# Variants of a minibinder against a bacterial STAS/SEC14 domain-containing protein

The target is a STAS/SEC14 domain-containing protein from Bacteria.

Target sequence: MSLNREWRHGEQQAWFEAPDILWARFRGAITLETSVWSCGVYREMADAQRFYLAADITDSHLSPESRRYLVDHAQAGWFLGVVYIGAAMEQKATTKSLMVGAMLSGGMRLDTAYVDSAEEARAWIARHREAAARTG

Starting binder sequence: PPLSPESDEELYELAQEIFEDLEENPDNPFVREIYREDAKELAPYVRRNRASERTREKLREVLEELES

The structures and binding outcomes described here all came from a structure prediction model; none were measured in a lab.

## 1. E13D

The first variant carried E13D, set against the starting design as the baseline, and its predicted affinity was essentially unchanged. E13 sits on the binder's helix 1, where it only grazed the target's R109. Aspartate keeps the negative charge on a shorter side chain, and it made no lasting contact with the target. So little was at stake here that the level result is unsurprising. The baseline kept E13.

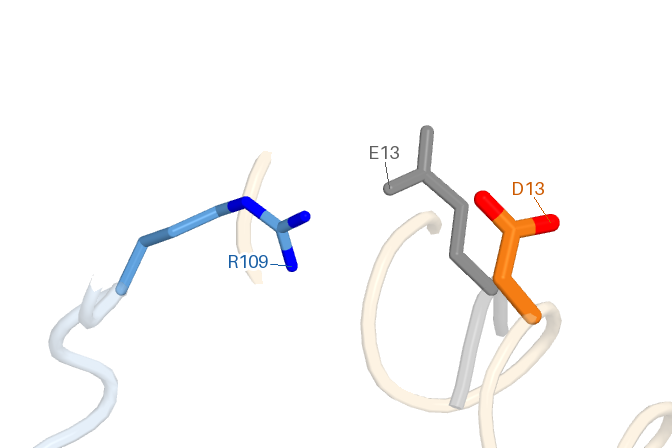
Close-up of E13D, with the old side chain gray, the new one orange and the target's R109 blue. Here and below, any dashes link polar atoms that lie close in one sampled model; the text follows the consensus of the predictions, so the two can differ.

## 2. E13R

At the same position, E13R reversed the charge, and the model again predicted binding on a par with the baseline. R13 found no stable partner on the target, and the binder's V31 lost its contact with the target's A93. Like charges repel, so an arginine had little reason to settle near R109, but the glutamate's contact had been slight to begin with. The mutation was not carried forward.

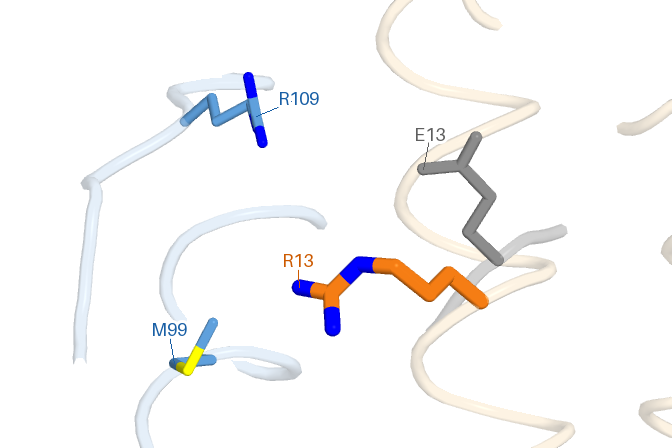
Close-up of E13R, with the target's M99 and R109.

## 3. S7K and Y35I

This variant combined S7K on helix 1 with Y35I on helix 2, and it was predicted to bind worse. In the baseline, the S7 side chain hydrogen-bonded to the backbone of the target's G107, while Y35 lay against the target's A93 and K96. The model could not place the variant reliably, so its new contacts are unknown. Losing the serine's hydrogen bond, the tyrosine's aromatic ring or both may have hurt; the pair cannot be separated. Both mutations were dropped.

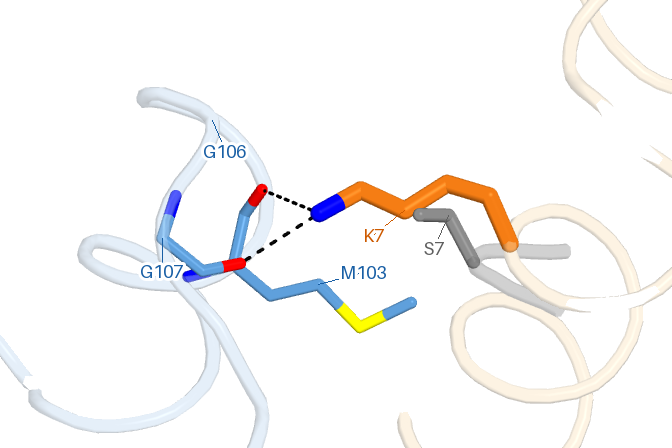
Close-up of S7K, with the target's M103, G106 and G107.

## 4. E41R and Y45E

Two helix 2 mutations, E41R and Y45E, came together here, and the variant matched the baseline in silico. E41 had formed salt bridges with the target's R67 and R68; R41 gave those up and rested on the target's V71 instead. At position 45, glutamate still touched the target's L104, as tyrosine had. Elsewhere, the binder's R50 gained a hydrogen bond to the backbone of L104, and L14 reached K96. These gains may have offset the lost salt bridges. Neither mutation was kept.

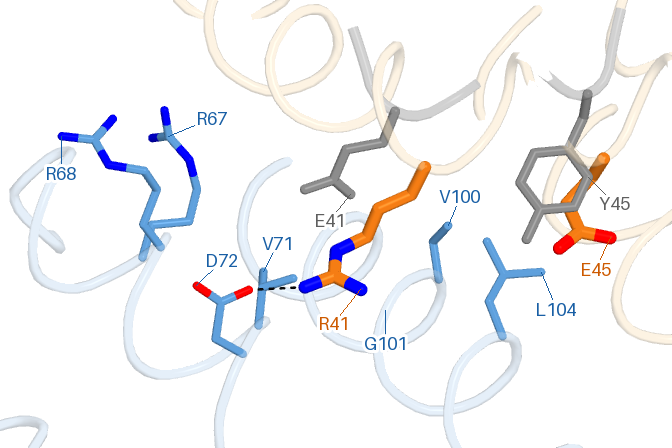
Close-up of E41R and Y45E, with the target's R67, R68, V71, D72, V100, G101 and L104.

## 5. I18R

I18R, on helix 1, made the binder less likely to bind, by the model. I18 had made only light contact with the target's V100, and with arginine there the predicted pose was no longer dependable. A plausible reason is that a long, charged side chain is a poor match for an aliphatic neighbor such as V100. The baseline kept isoleucine.

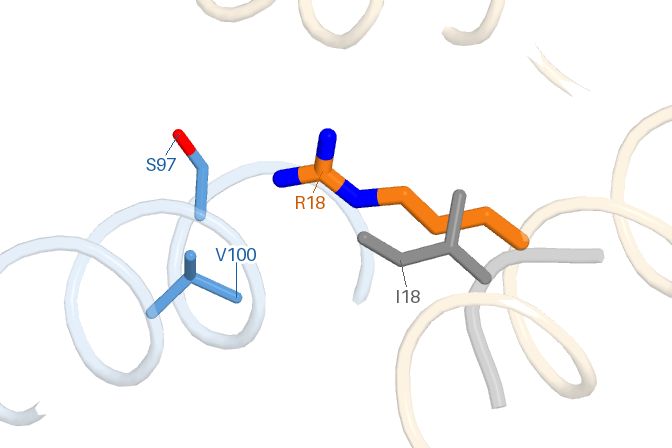
Close-up of I18R, with the target's S97 and V100.

## 6. P44A

P44A, on helix 2, gave a large increase in predicted affinity. Neither the old proline nor the new alanine touched the target, so any benefit must be indirect. Proline fits poorly within a helix because its backbone cannot donate the usual hydrogen bond, and alanine may have let helix 2 settle. Around it, L11 gained contact with the target's M103, D21 with M89 and E41 with L104, although E41 lost its salt bridges to R67 and R68. P44A joined the baseline.

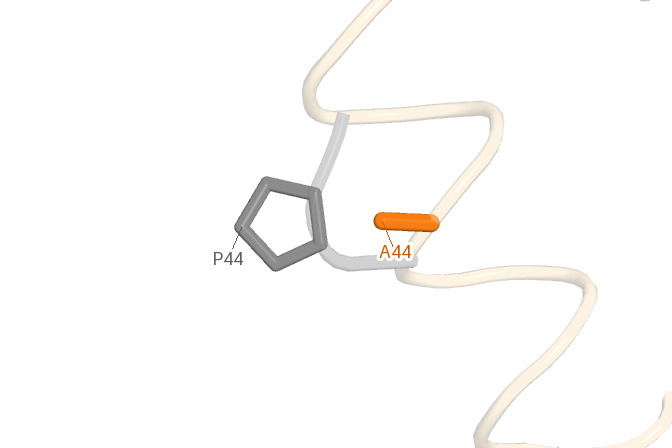
Close-up of P44A, where no target residue is close enough to be drawn.

## 7. D38R

With P44A in place, D38R on helix 2 was predicted to bind worse. D38 had formed a salt bridge with the target's R67, hydrogen-bonded to S97 and packed against S97 and V100. R38 kept contact with S97 and V100, and added V71, but its positive charge now sat near the target's R68. Swapping attraction for repulsion beside these arginines probably cost more than the extra contact returned. D38 stayed.

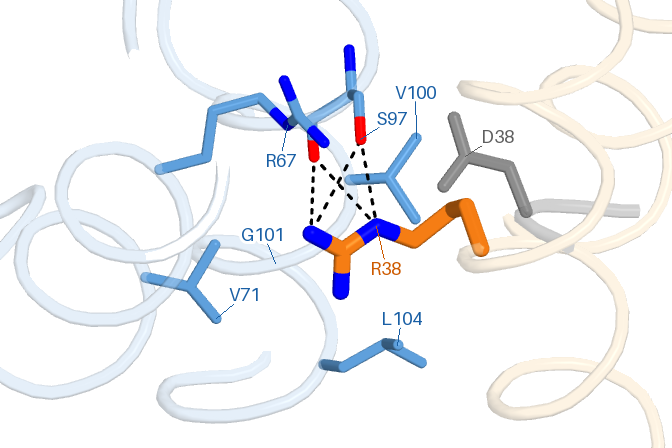
Close-up of D38R, with the target's R67, V71, S97, V100, G101 and L104.

## 8. N25S and E65L

N25S, in the loop after helix 1, was paired with E65L on helix 3, and the variant far outperformed the baseline in silico. N25 had packed against the target's M89, a contact that serine reduced to a light touch. Position 65 met the target neither before nor after. Meanwhile, E17 gained a salt bridge with the target's K96, E24 reached M89 and F30 reached T94. The direct contacts do not explain the gain, and nothing here shows which mutation mattered. Both entered the baseline.

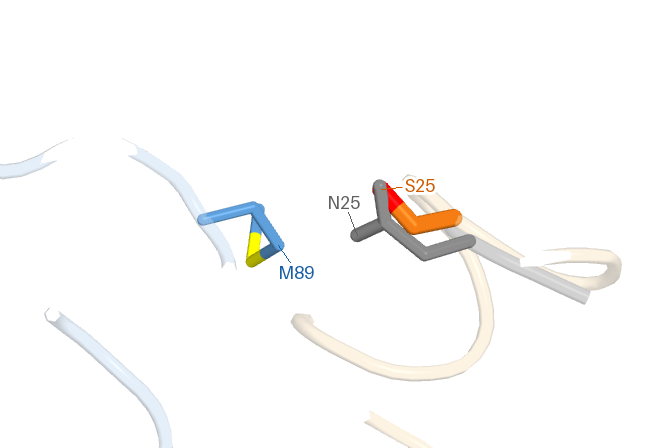
Close-up of N25S, with the target's M89.

## 9. D38R

D38R was tried again on the updated baseline, and predicted affinity decreased once more. R38 still hydrogen-bonded to S97 and packed against S97 and V100, but the salt bridge to the target's R67 was gone, as was F30's contact with T94. With the S97 contacts largely intact, the lost charge pairing is the likeliest culprit. Aspartate remained.

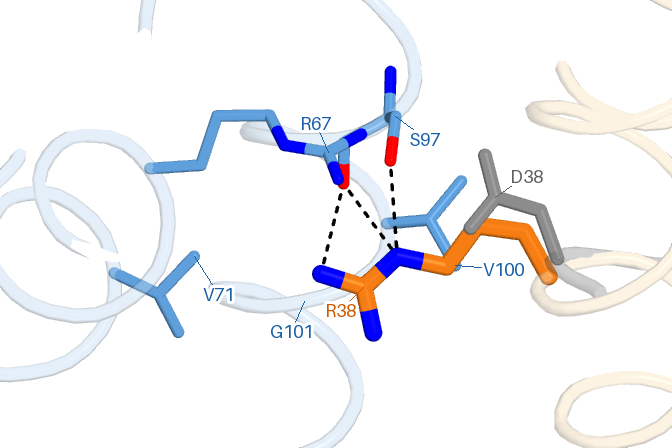
Close-up of D38R on the updated baseline, with the target's R67, V71, S97, V100 and G101.

## 10. E10A

E10A, on helix 1, left the prediction about where it was. In the current baseline, the E10 side chain hydrogen-bonded to the backbone of the target's R109 and packed against that residue. Alanine kept some of the packing but, lacking a polar group, lost the hydrogen bond. Salt bridges from E17 to R109 and from D38 to R67 also disappeared from the model, yet the outcome held, so the glutamate side chain seems dispensable. E10 stayed for the time being.

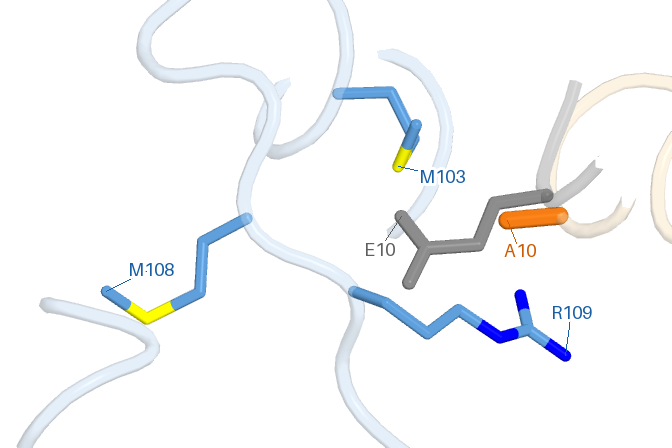
Close-up of E10A, with the target's M103, M108 and R109.

## 11. E10G

E10G took the same position down to no side chain at all, and this variant was predicted to bind better, a clear but not dramatic gain. G10 hydrogen-bonded to the target's R109 through its own backbone, and E17 now also packed against K96. Alanine had removed the acid too, without any benefit, so losing the charge cannot be the whole story. Glycine's smaller size or greater flexibility may have helped, though the contacts do not settle it. E10G was carried forward.

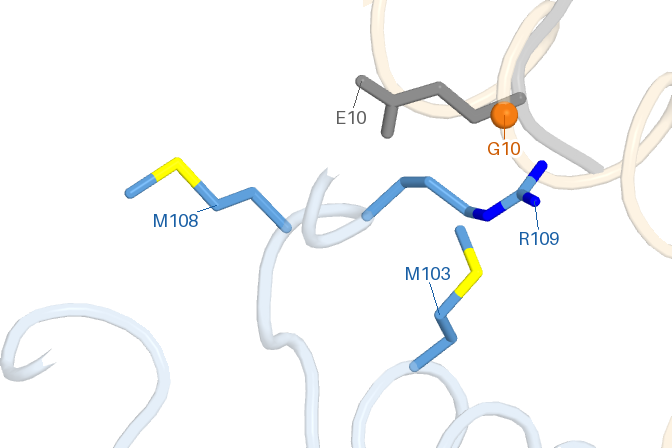
Close-up of E10G, with the target's M103, M108 and R109.

## 12. S7V

S7V, near the start of helix 1, underperformed the baseline in silico. By this stage S7 only brushed the target's M103, and V7 packed against M108 instead. That greasy contact came with losses: L14 let go of M99, and the salt bridges from E17 to R109 and from D38 to R67 vanished, though E9 picked up one with R109. The new contact probably did not repay those losses. Serine was retained.

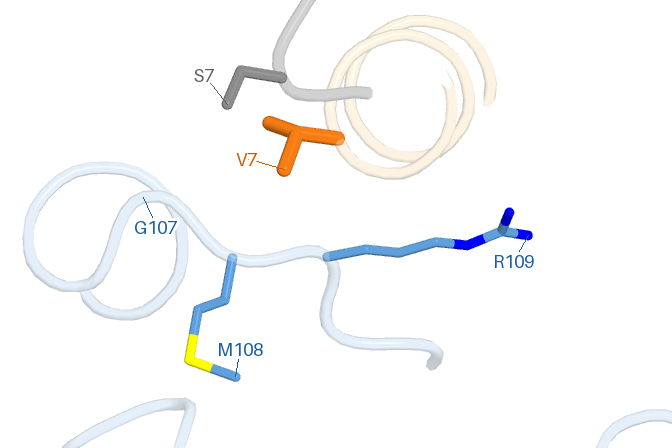
Close-up of S7V, with the target's G107, M108 and R109.

## 13. D38R

On the baseline that now included E10G, D38R was again less likely to bind, by the model. R38 kept its hydrogen bonds to S97 and its packing on S97 and V100, and I34 gained contact with the target's T94. Against that, D38's salt bridge with R67 and E17's with R109 were both lost. The result again fits a preference for negative charge beside R67. The baseline did not change.

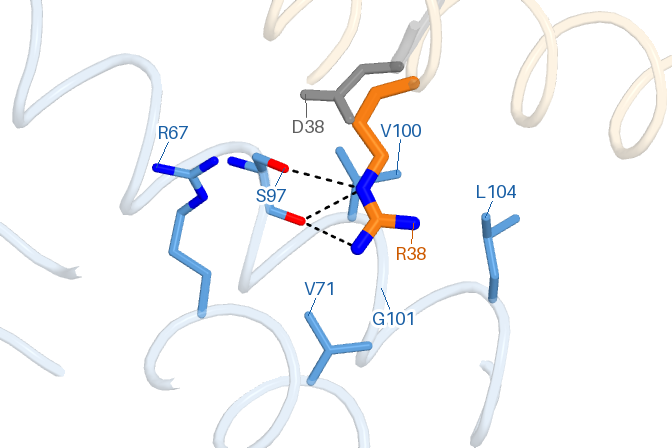
Close-up of D38R on the baseline with E10G, with the target's R67, V71, S97, V100, G101 and L104.

## 14. S7V and D38R

This variant joined S7V to D38R, and it was predicted to bind worse. V7 packed against the target's G107 and M108, while R38 held S97 and V100 and added V71, without the salt bridge to R67. L14 lost M99, E17 lost R109 and E41 lost L104. Each mutation had already lowered the prediction alone on this same baseline, and the new nonpolar contacts evidently did not rescue the pair. Neither was adopted.

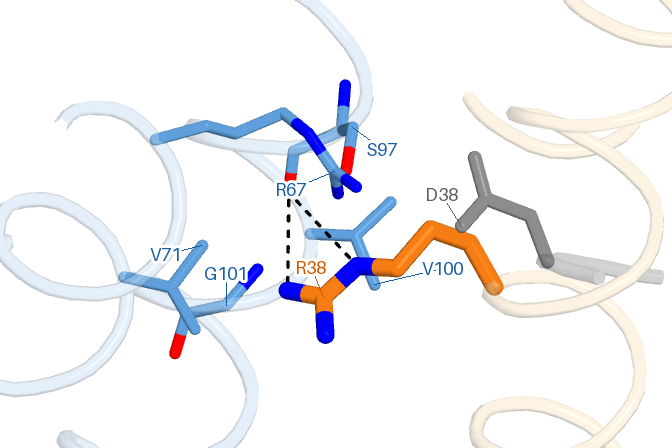
Close-up of D38R in the variant with S7V, with the target's R67, V71, S97, V100 and G101.

## 15. D21E

D21E, on helix 1, caused a large drop in predicted affinity. D21 formed a salt bridge with the target's K96 and packed against M89. Glutamate carries the same charge, but the model found no trustworthy pose for it. Since charge was conserved, the extra length is the likely problem, perhaps because space is tight here. Aspartate stayed.

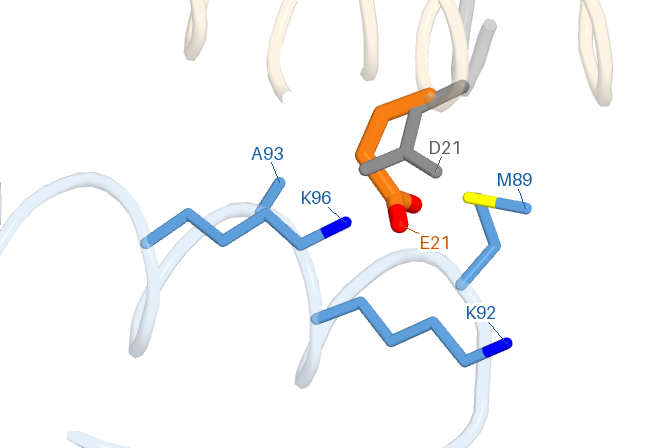
Close-up of D21E, laid onto the earlier design's pose, with the target's M89, K92, A93 and K96.

## 16. I18W

I18W replaced the helix 1 isoleucine with a much larger aromatic residue, and the variant was predicted to bind far worse. W18 did pack against the target's V100, where I18 had made only slight contact. But L14 lost M99, L42 lost V100 and E41 lost L104. The tryptophan's bulk may have pushed its neighbors out of place. Isoleucine was kept.

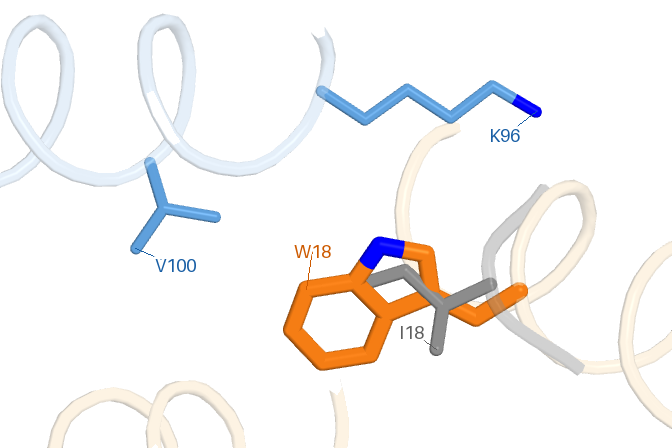
Close-up of I18W, with the target's K96 and V100.

## 17. D21M and F30R

D21M on helix 1 and F30R on helix 2 were tested together, and predicted affinity fell sharply. M21 packed against the target's K92, A93 and K96 but could not replace the aspartate's salt bridge with K96. R30 gained a salt bridge with the target's E90 while losing F30's aromatic ring and its contact with T94. Helix 1 contacts also shifted, with L11 losing M103 and L14 trading M99 for M103 and L104. Either mutation, or both, could be responsible. Neither was kept.

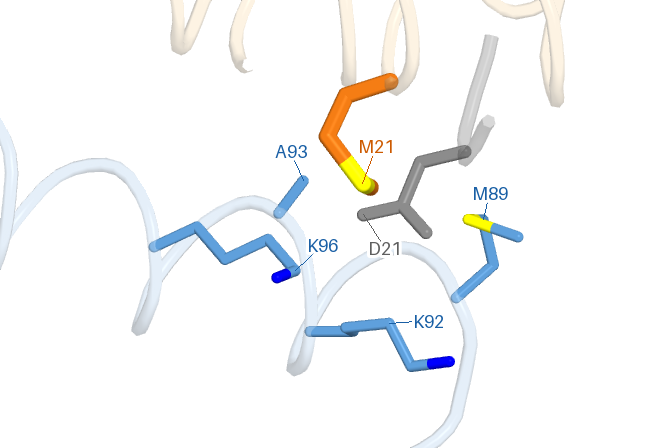
Close-up of D21M, with the target's M89, K92, A93 and K96.

## 18. D21V

D21V left the binder far less likely to bind, by the model. Valine has no charge to pair with the target's K96, and the prediction offered no reliable pose from which to read new contacts. Loss of the salt bridge is a reasonable explanation. The baseline kept D21.

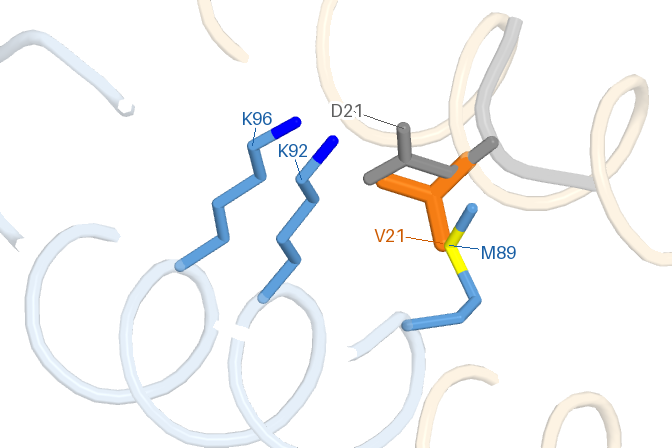
Close-up of D21V, laid onto the earlier design's pose, with the target's M89, K92 and K96.

## The final design

The best design was the baseline after E10G, which combined P44A, N25S, E65L and E10G. It was predicted to bind far better than the starting design, with a confidently modelled interface.

Final binder sequence: PPLSPESDEGLYELAQEIFEDLEESPDNPFVREIYREDAKELAAYVRRNRASERTREKLREVLELLES

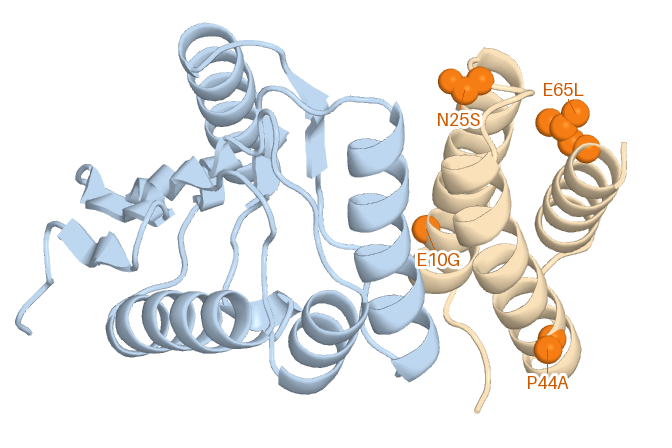
The whole final complex, with the target pale blue, the binder pale orange and the side chains that differ from the start shown as orange spheres.

## What this target wants from a binder

The predictions favor a two-helix surface that sets acids against the target's basic residues and aliphatic side chains against its nonpolar ones. Position 21 looked the most demanding: it favored aspartate, near K96 and M89. Glutamate and valine each did far worse, as did methionine, though only alongside F30R. Position 38 also favored aspartate, near R67 and S97, and arginine lost ground on every baseline tried. Still, E10A held level without the modelled D38 to R67 salt bridge, so that one contact may not be decisive.

Position 18 favored isoleucine over both a charged arginine and a bulky tryptophan. Position 7 favored small, polar serine over valine; lysine was tried only together with Y35I. At position 10, glycine came out ahead, with alanine and glutamate about equal. Position 13 tolerated a shorter acid or a reversed charge in the starting design, although E13 is modelled in a salt bridge with R109 in the final one.

L11, L14, V31, I34 and L42 supply much of the modelled nonpolar contact with A93, M99, V100, M103 and L104. None was mutated, so keeping them aliphatic is a sensible default rather than a tested rule. The same caution applies to F30 and Y35, which were changed only in pairs.

Residues away from the target deserve attention too: alanine was strongly favored over proline at position 44 without touching the target. N25S and E65L are best kept together until each is tested alone. What the predictions advise against is positive charge at position 38, extra bulk at position 18, and any trade of a well-placed acid for a new greasy contact.